Shaping a minibinder against a plasmid stabilization protein

An arginine on a helix of our target, a plasmid stabilization protein from Phyllobacteriaceae, offers a partner both a positive charge and a long carbon stem to lean on. We approach it with a helical, 70-residue minibinder. All structures and binding effects here are computed estimates that still await experiment.

Here is the target: MKIRLTKAAIRDLREAQTHIAADSEEAARQLVLRLDRAITLPGEKPTIGRPTSEKAIREWSVPGLPFLIPYRIADDAVEIIRLFHTSRMRPPHWL

And here is the starting binder: MSRDDSDLALFLRLARLYNDAREERRRRGGGDDDDDEYLEALREELEEVFRAASGDARDEMFAFAEALLA

Predicted complex (target, then binder):
Amino acid sequence: MKIRLTKAAIRDLREAQTHIAADSEEAARQLVLRLDRAITLPGEKPTIGRPTSEKAIREWSVPGLPFLIPYRIADDAVEIIRLFHTSRMRPPHWL
Amino acid sequence: MSRDDSDLALFLRLARLYNDAREERRRRGGGDDDDDEYLEALREELEEVFRAASGDARDEMFAFAEALLA
Repeated sequence: MKIRLTKAAIRDLREAQTHIAADSEEAARQLVLRLDRAITLPGEKPTIGRPTSEKAIREWSVPGLPFLIPYRIADDAVEIIRLFHTSRMRPPHWL
Repeated sequence: MSRDDSDLALFLRLARLYNDAREERRRRGGGDDDDDEYLEALREELEEVFRAASGDARDEMFAFAEALLA
């Protein structure tokens, strides 16, 4: 399935890069590449994440990174809702 | 590695997302409002990355975008 990002998820990707780049440009570059690959996986395997209490929303914990990817399956695409850093307090709802 | 390298990497990934969405919209014979909003959101973020980049990184970003869309 094709993937799409919400406006918030697009902004999350940029914020992840800028946050790390202050300390290490190489780590920031590697994070961007790993997150870019990670956002494609729900499109390839829509069941990779676990179900949540929000209907049609699944969560995937990215192996080796402190990121959680909530996503939902729509008619013809997987929508990436956030690229959420796990050090932050989880919101009560993704949408 | 310089700050330009991670800015360029981010730009390239967003540009690929933009191009993939644009090609999908073309393949479907045009899009709906959701397709237009998605392309707009990607374009806005690409502009933010471009604006924040150094002059040298901007030149590389521009060359990449020109080659990708050719």

That arginine is the target's R14. Each variant is compared with the template, meaning the best design so far.

We begin with Y38W, in the binder's second helix, where tyrosine rests on target R4, L5 and I10. With this replacement, the predicted hold on the target loosens sharply. No reliable pose emerges, perhaps because the larger ring does not fit.

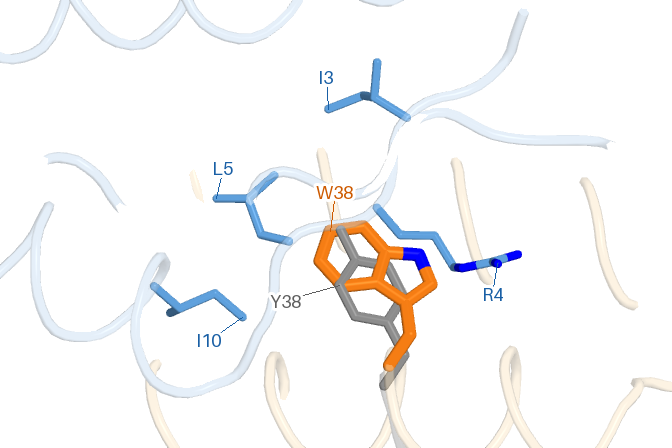
Y38W beside target I3, R4, L5 and I10, with the old side chain gray, the new one orange and the target blue. Throughout, dashed lines are the polar contacts of just the one model drawn; the discussion ignores those that don't recur across predictions.

Binder E45 lies against target I10 and forms a salt bridge with R14. At first look, E45D seems to hurt predicted binding badly. The pose becomes uncertain; aspartate keeps the charge but probably lacks the reach.

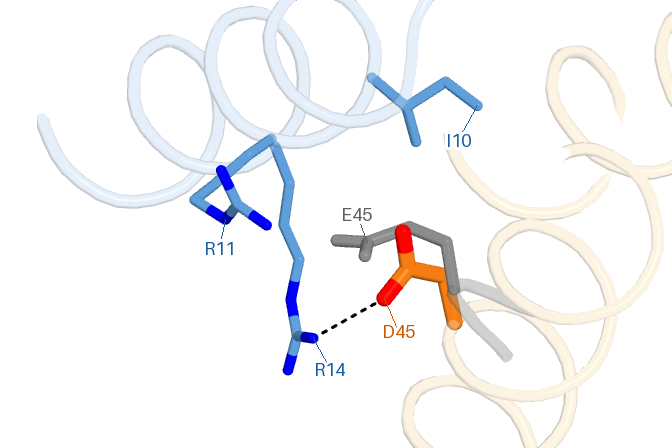
E45D with target I10, R11 and R14.

D5S changes a binder loop residue that grazes target R29. The computation gives much tighter binding. Serine only brushes E25 and R29, so contacts explain little, though shedding a negative charge near the target's E25 and E26 may help. This becomes the template.

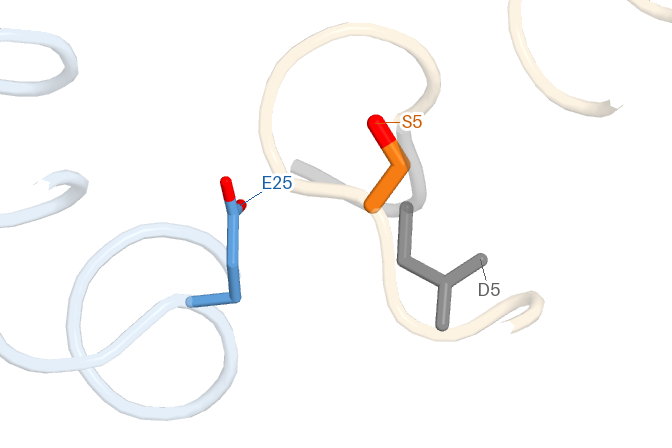
D5S with target E25.

Binder V49, in the second helix, leans on target R14. The predicted affinity of the V49W variant is far lower than the template's. No dependable pose remains, suggesting too little room for tryptophan.

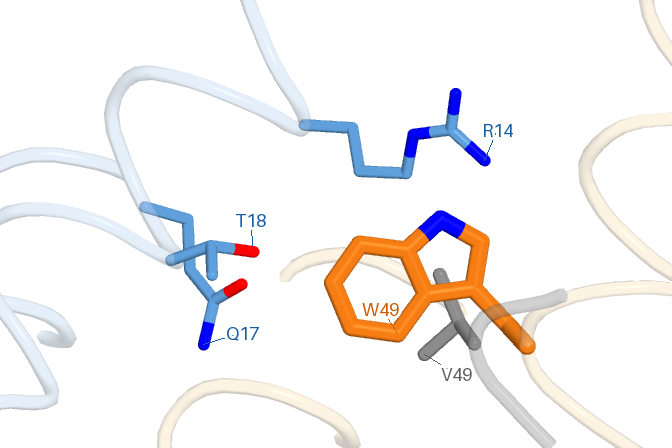
V49W with target R14, Q17 and T18.

In the binder's first helix, L14 just reaches target I10 and L13. L14Y greatly weakens modelled binding. Tyrosine packs against I10, L13 and R14 and hydrogen-bonds to the target backbone, but binder A41 leaves target K7. The ring may wedge the partners out of alignment.

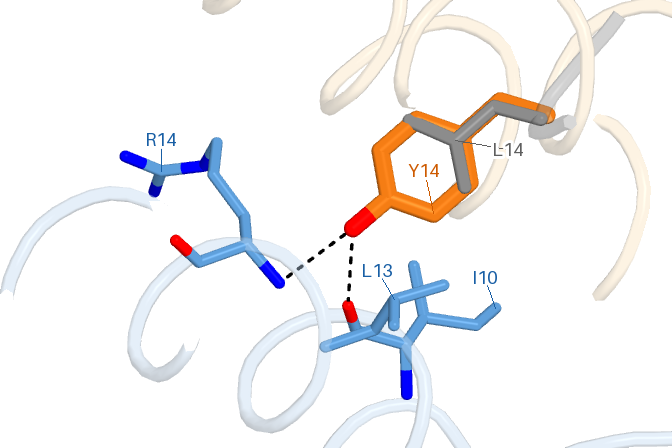
L14Y with target I10, L13 and R14.

Next come D4N, D35E and E45D together. Binder D4 skims target E25 and R29, D35 pairs with R4, and E45 touches I10, R11 and R14. The predicted grip slackens severely, and no clear pose is found. E45D did this alone, so we learn little about its companions.

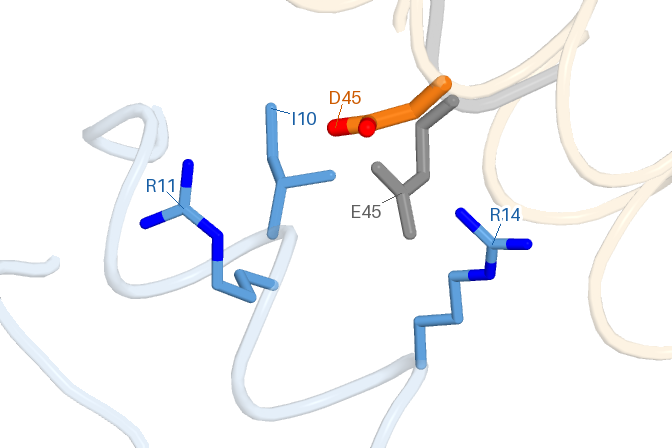
E45D in the combined variant, with target I10, R11 and R14.

Binder S6, in the first helix, hydrogen-bonds to target Q17 and E25 and nestles against A28 and R29. S6R seems to hurt binding in the model. Arginine reaches I20 and V32 instead, the serine's hydrogen bonds vanish, and binder D7 loses its bond to Q17. A small polar residue apparently suits this niche.

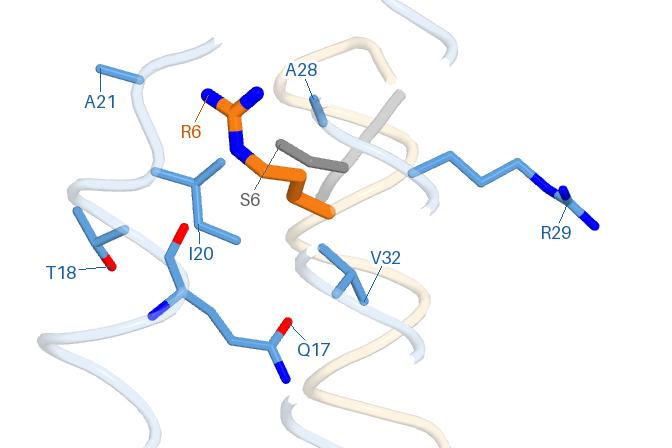
S6R with target Q17, T18, I20, A21, A28, R29 and V32.

L14W returns to the binder leucine that grazes target I10 and L13. Computed binding is much weaker, with no trustworthy pose. As with tyrosine, the likely trouble is bulk.

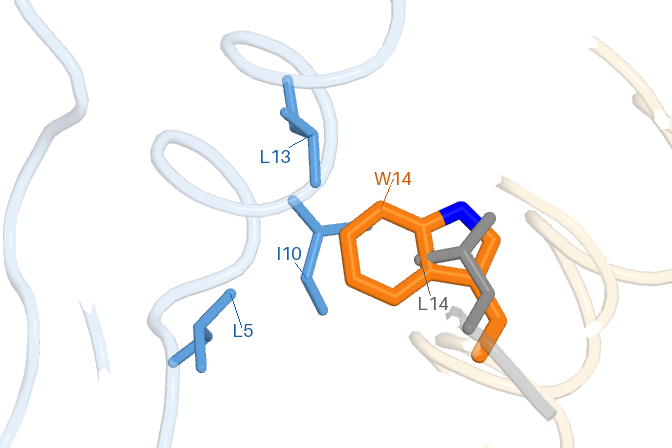
L14W with target L5, I10 and L13.

Binder A9, in the first helix, sits against target R29. The A9W variant's expected affinity is far lower. Tryptophan keeps R29 and adds L33, so the contacts do not explain the drop.

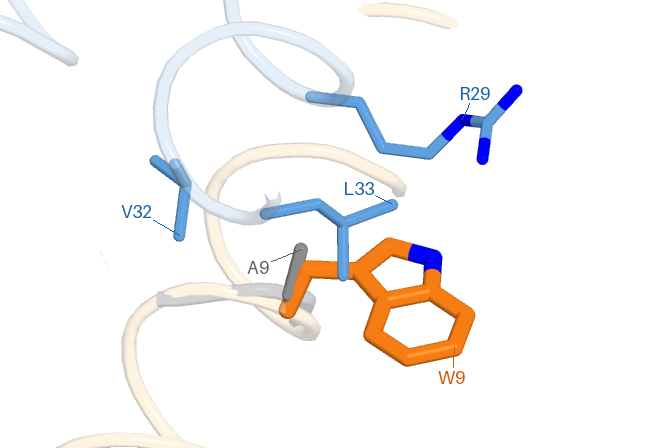
A9W with target R29, V32 and L33.

D35V replaces the second-helix aspartate that forms a salt bridge with target R4. It strengthens predicted binding. Valine makes no lasting contact, and binder Y38 loses a hydrogen bond to the backbone of target L5, so the gain has no obvious structural cause. We carry D35V forward.

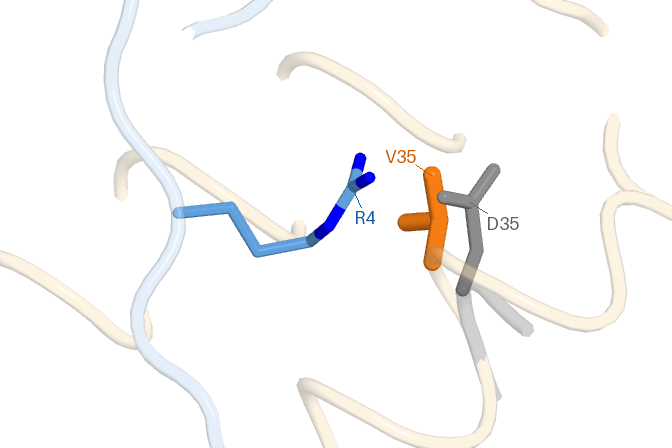
D35V with target R4.

Binder A52, further along that helix, has no steady contact with the target. With A52E, the modelled hold is essentially unchanged. Glutamate finds no partner either, which probably explains the indifference, and the template stays.

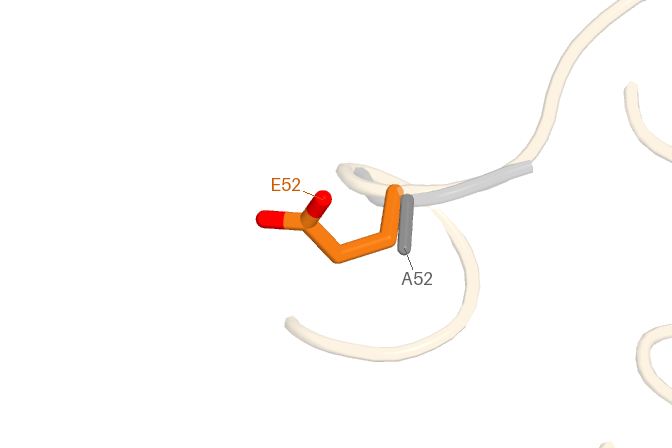
A52E, with no target residue close enough to draw.

Now we combine D7N, L14E and L42Y. Binder D7 hydrogen-bonds to target Q17, L14 grazes I10 and L13, and L42 rests on I10. The set appears to damage predicted binding heavily, leaving no convincing pose. A charge or a ring on this nonpolar patch could be responsible, but we cannot separate the replacements.

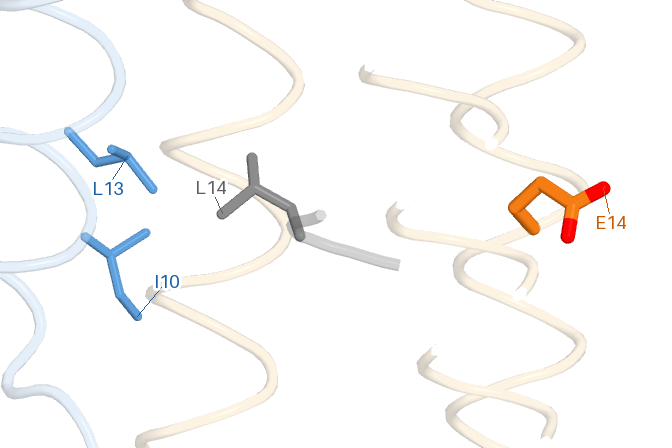
L14E, laid onto the earlier design's pose, with target I10 and L13.

The next variant has R3Q, A9G and L17I. Binder R3 has no stable contact, while A9 touches target R29 and L17 touches L5. The calculation gives far weaker binding and no settled pose. Glycine and branched isoleucine could both unsettle the first helix, though neither is tested alone.

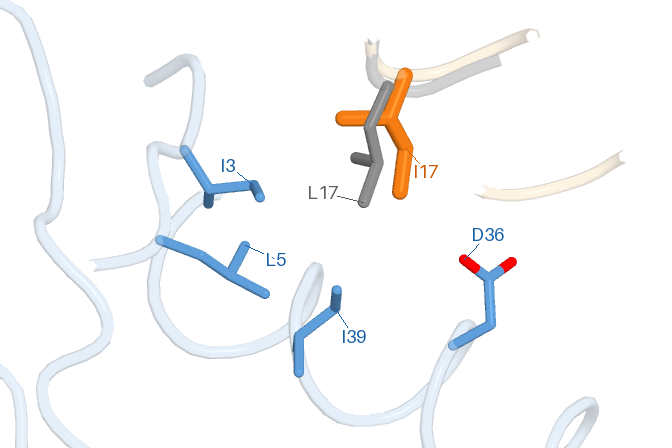
L17I, laid onto the earlier design's pose, with target I3, L5, D36 and I39.

Y38E revisits the binder tyrosine lying on target R4, L5 and I10. Predicted affinity is lower than the template's. Glutamate keeps R4 and hydrogen-bonds to the L5 backbone, but gives up packing on L5 and I10. Taken with the tryptophan result, this suggests that tyrosine's size suits the spot in this template.

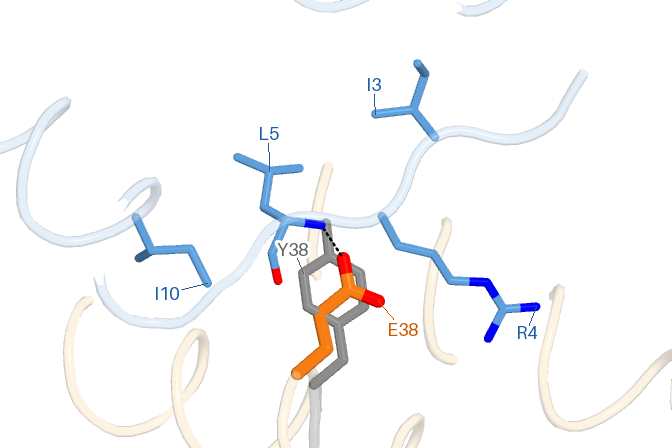
Y38E with target I3, R4, L5 and I10.

We then take D34A, Y38E and E45M together. Binder D34 brushes target R4, Y38 covers R4, L5 and I10, and E45 lies along I10, R11 and R14, pairing with the last. This combination strengthens computed binding. Alanine packs against R4, and E38 again bonds to the L5 backbone. Methionine keeps the packing of E45 without its charge, while binder D7 and E48 gain salt bridges to target R14 and R11, respectively. Considering E45D, length may matter more than charge at position 45. Still, no single replacement can take the credit, and Y38E alone was unfavorable. All three enter the template.

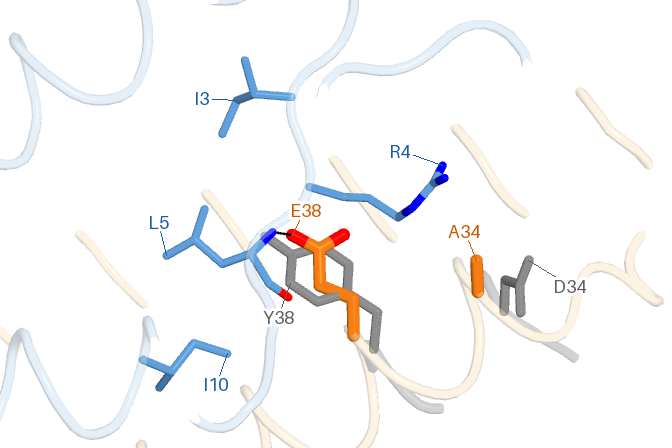
Y38E and D34A with target I3, R4, L5 and I10.

Another variant joins R13V, E24D and A52E. Binder R13 touches target L33 and pairs with D36, E24 lies against K2 near the like-charged D76, and A52 now grazes R14. The predicted hold stays about the same. V13 touches D36 without a salt bridge, but binder R16 supplies one; D24 stays on K2, and E52 pairs with R14. Gains and losses may cancel, and we keep the template.

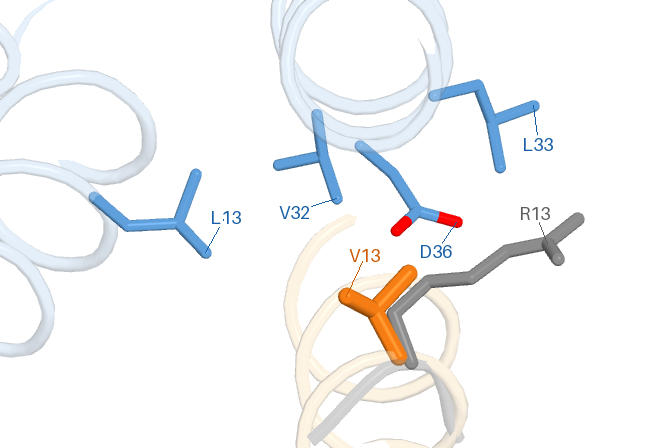
R13V with target L13, V32, L33 and D36.

The best design therefore carries D5S, D34A, D35V, Y38E and E45M. It has a confidently modelled interface and is predicted to bind far better than the start.

Its sequence is: MSRDSSDLALFLRLARLYNDAREERRRRGGGDDAVDEELEALREMLEEVFRAASGDARDEMFAFAEALLA

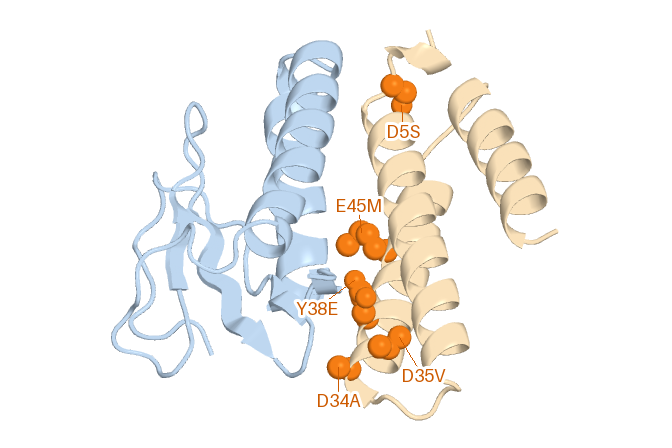
The final complex, with the target pale blue, the binder pale orange and side chains that differ from the start as orange spheres.

So what does this target want? The predictions favor nonpolar side chains of moderate size over its I10, L13 and the stem of R14, supplied by binder L10, L42, M45 and V49. Around them, binder acids meet the target's bases: D7 and E48 at R14, E48 also at R11, and E44 at K7. Binder R13 and R28 answer target D36 and D76, while a small polar residue at binder position 6 bonds to Q17 and E25.

The models also prefer serine at binder position 5 and valine at 35 to aspartate, and favor E38 only in company with A34 and M45. They argue against aspartate at 45, arginine at 6, tyrosine at 14, and tryptophan at 9, 14, 38 or 49. On this surface, adding contacts is no guarantee of better predicted binding.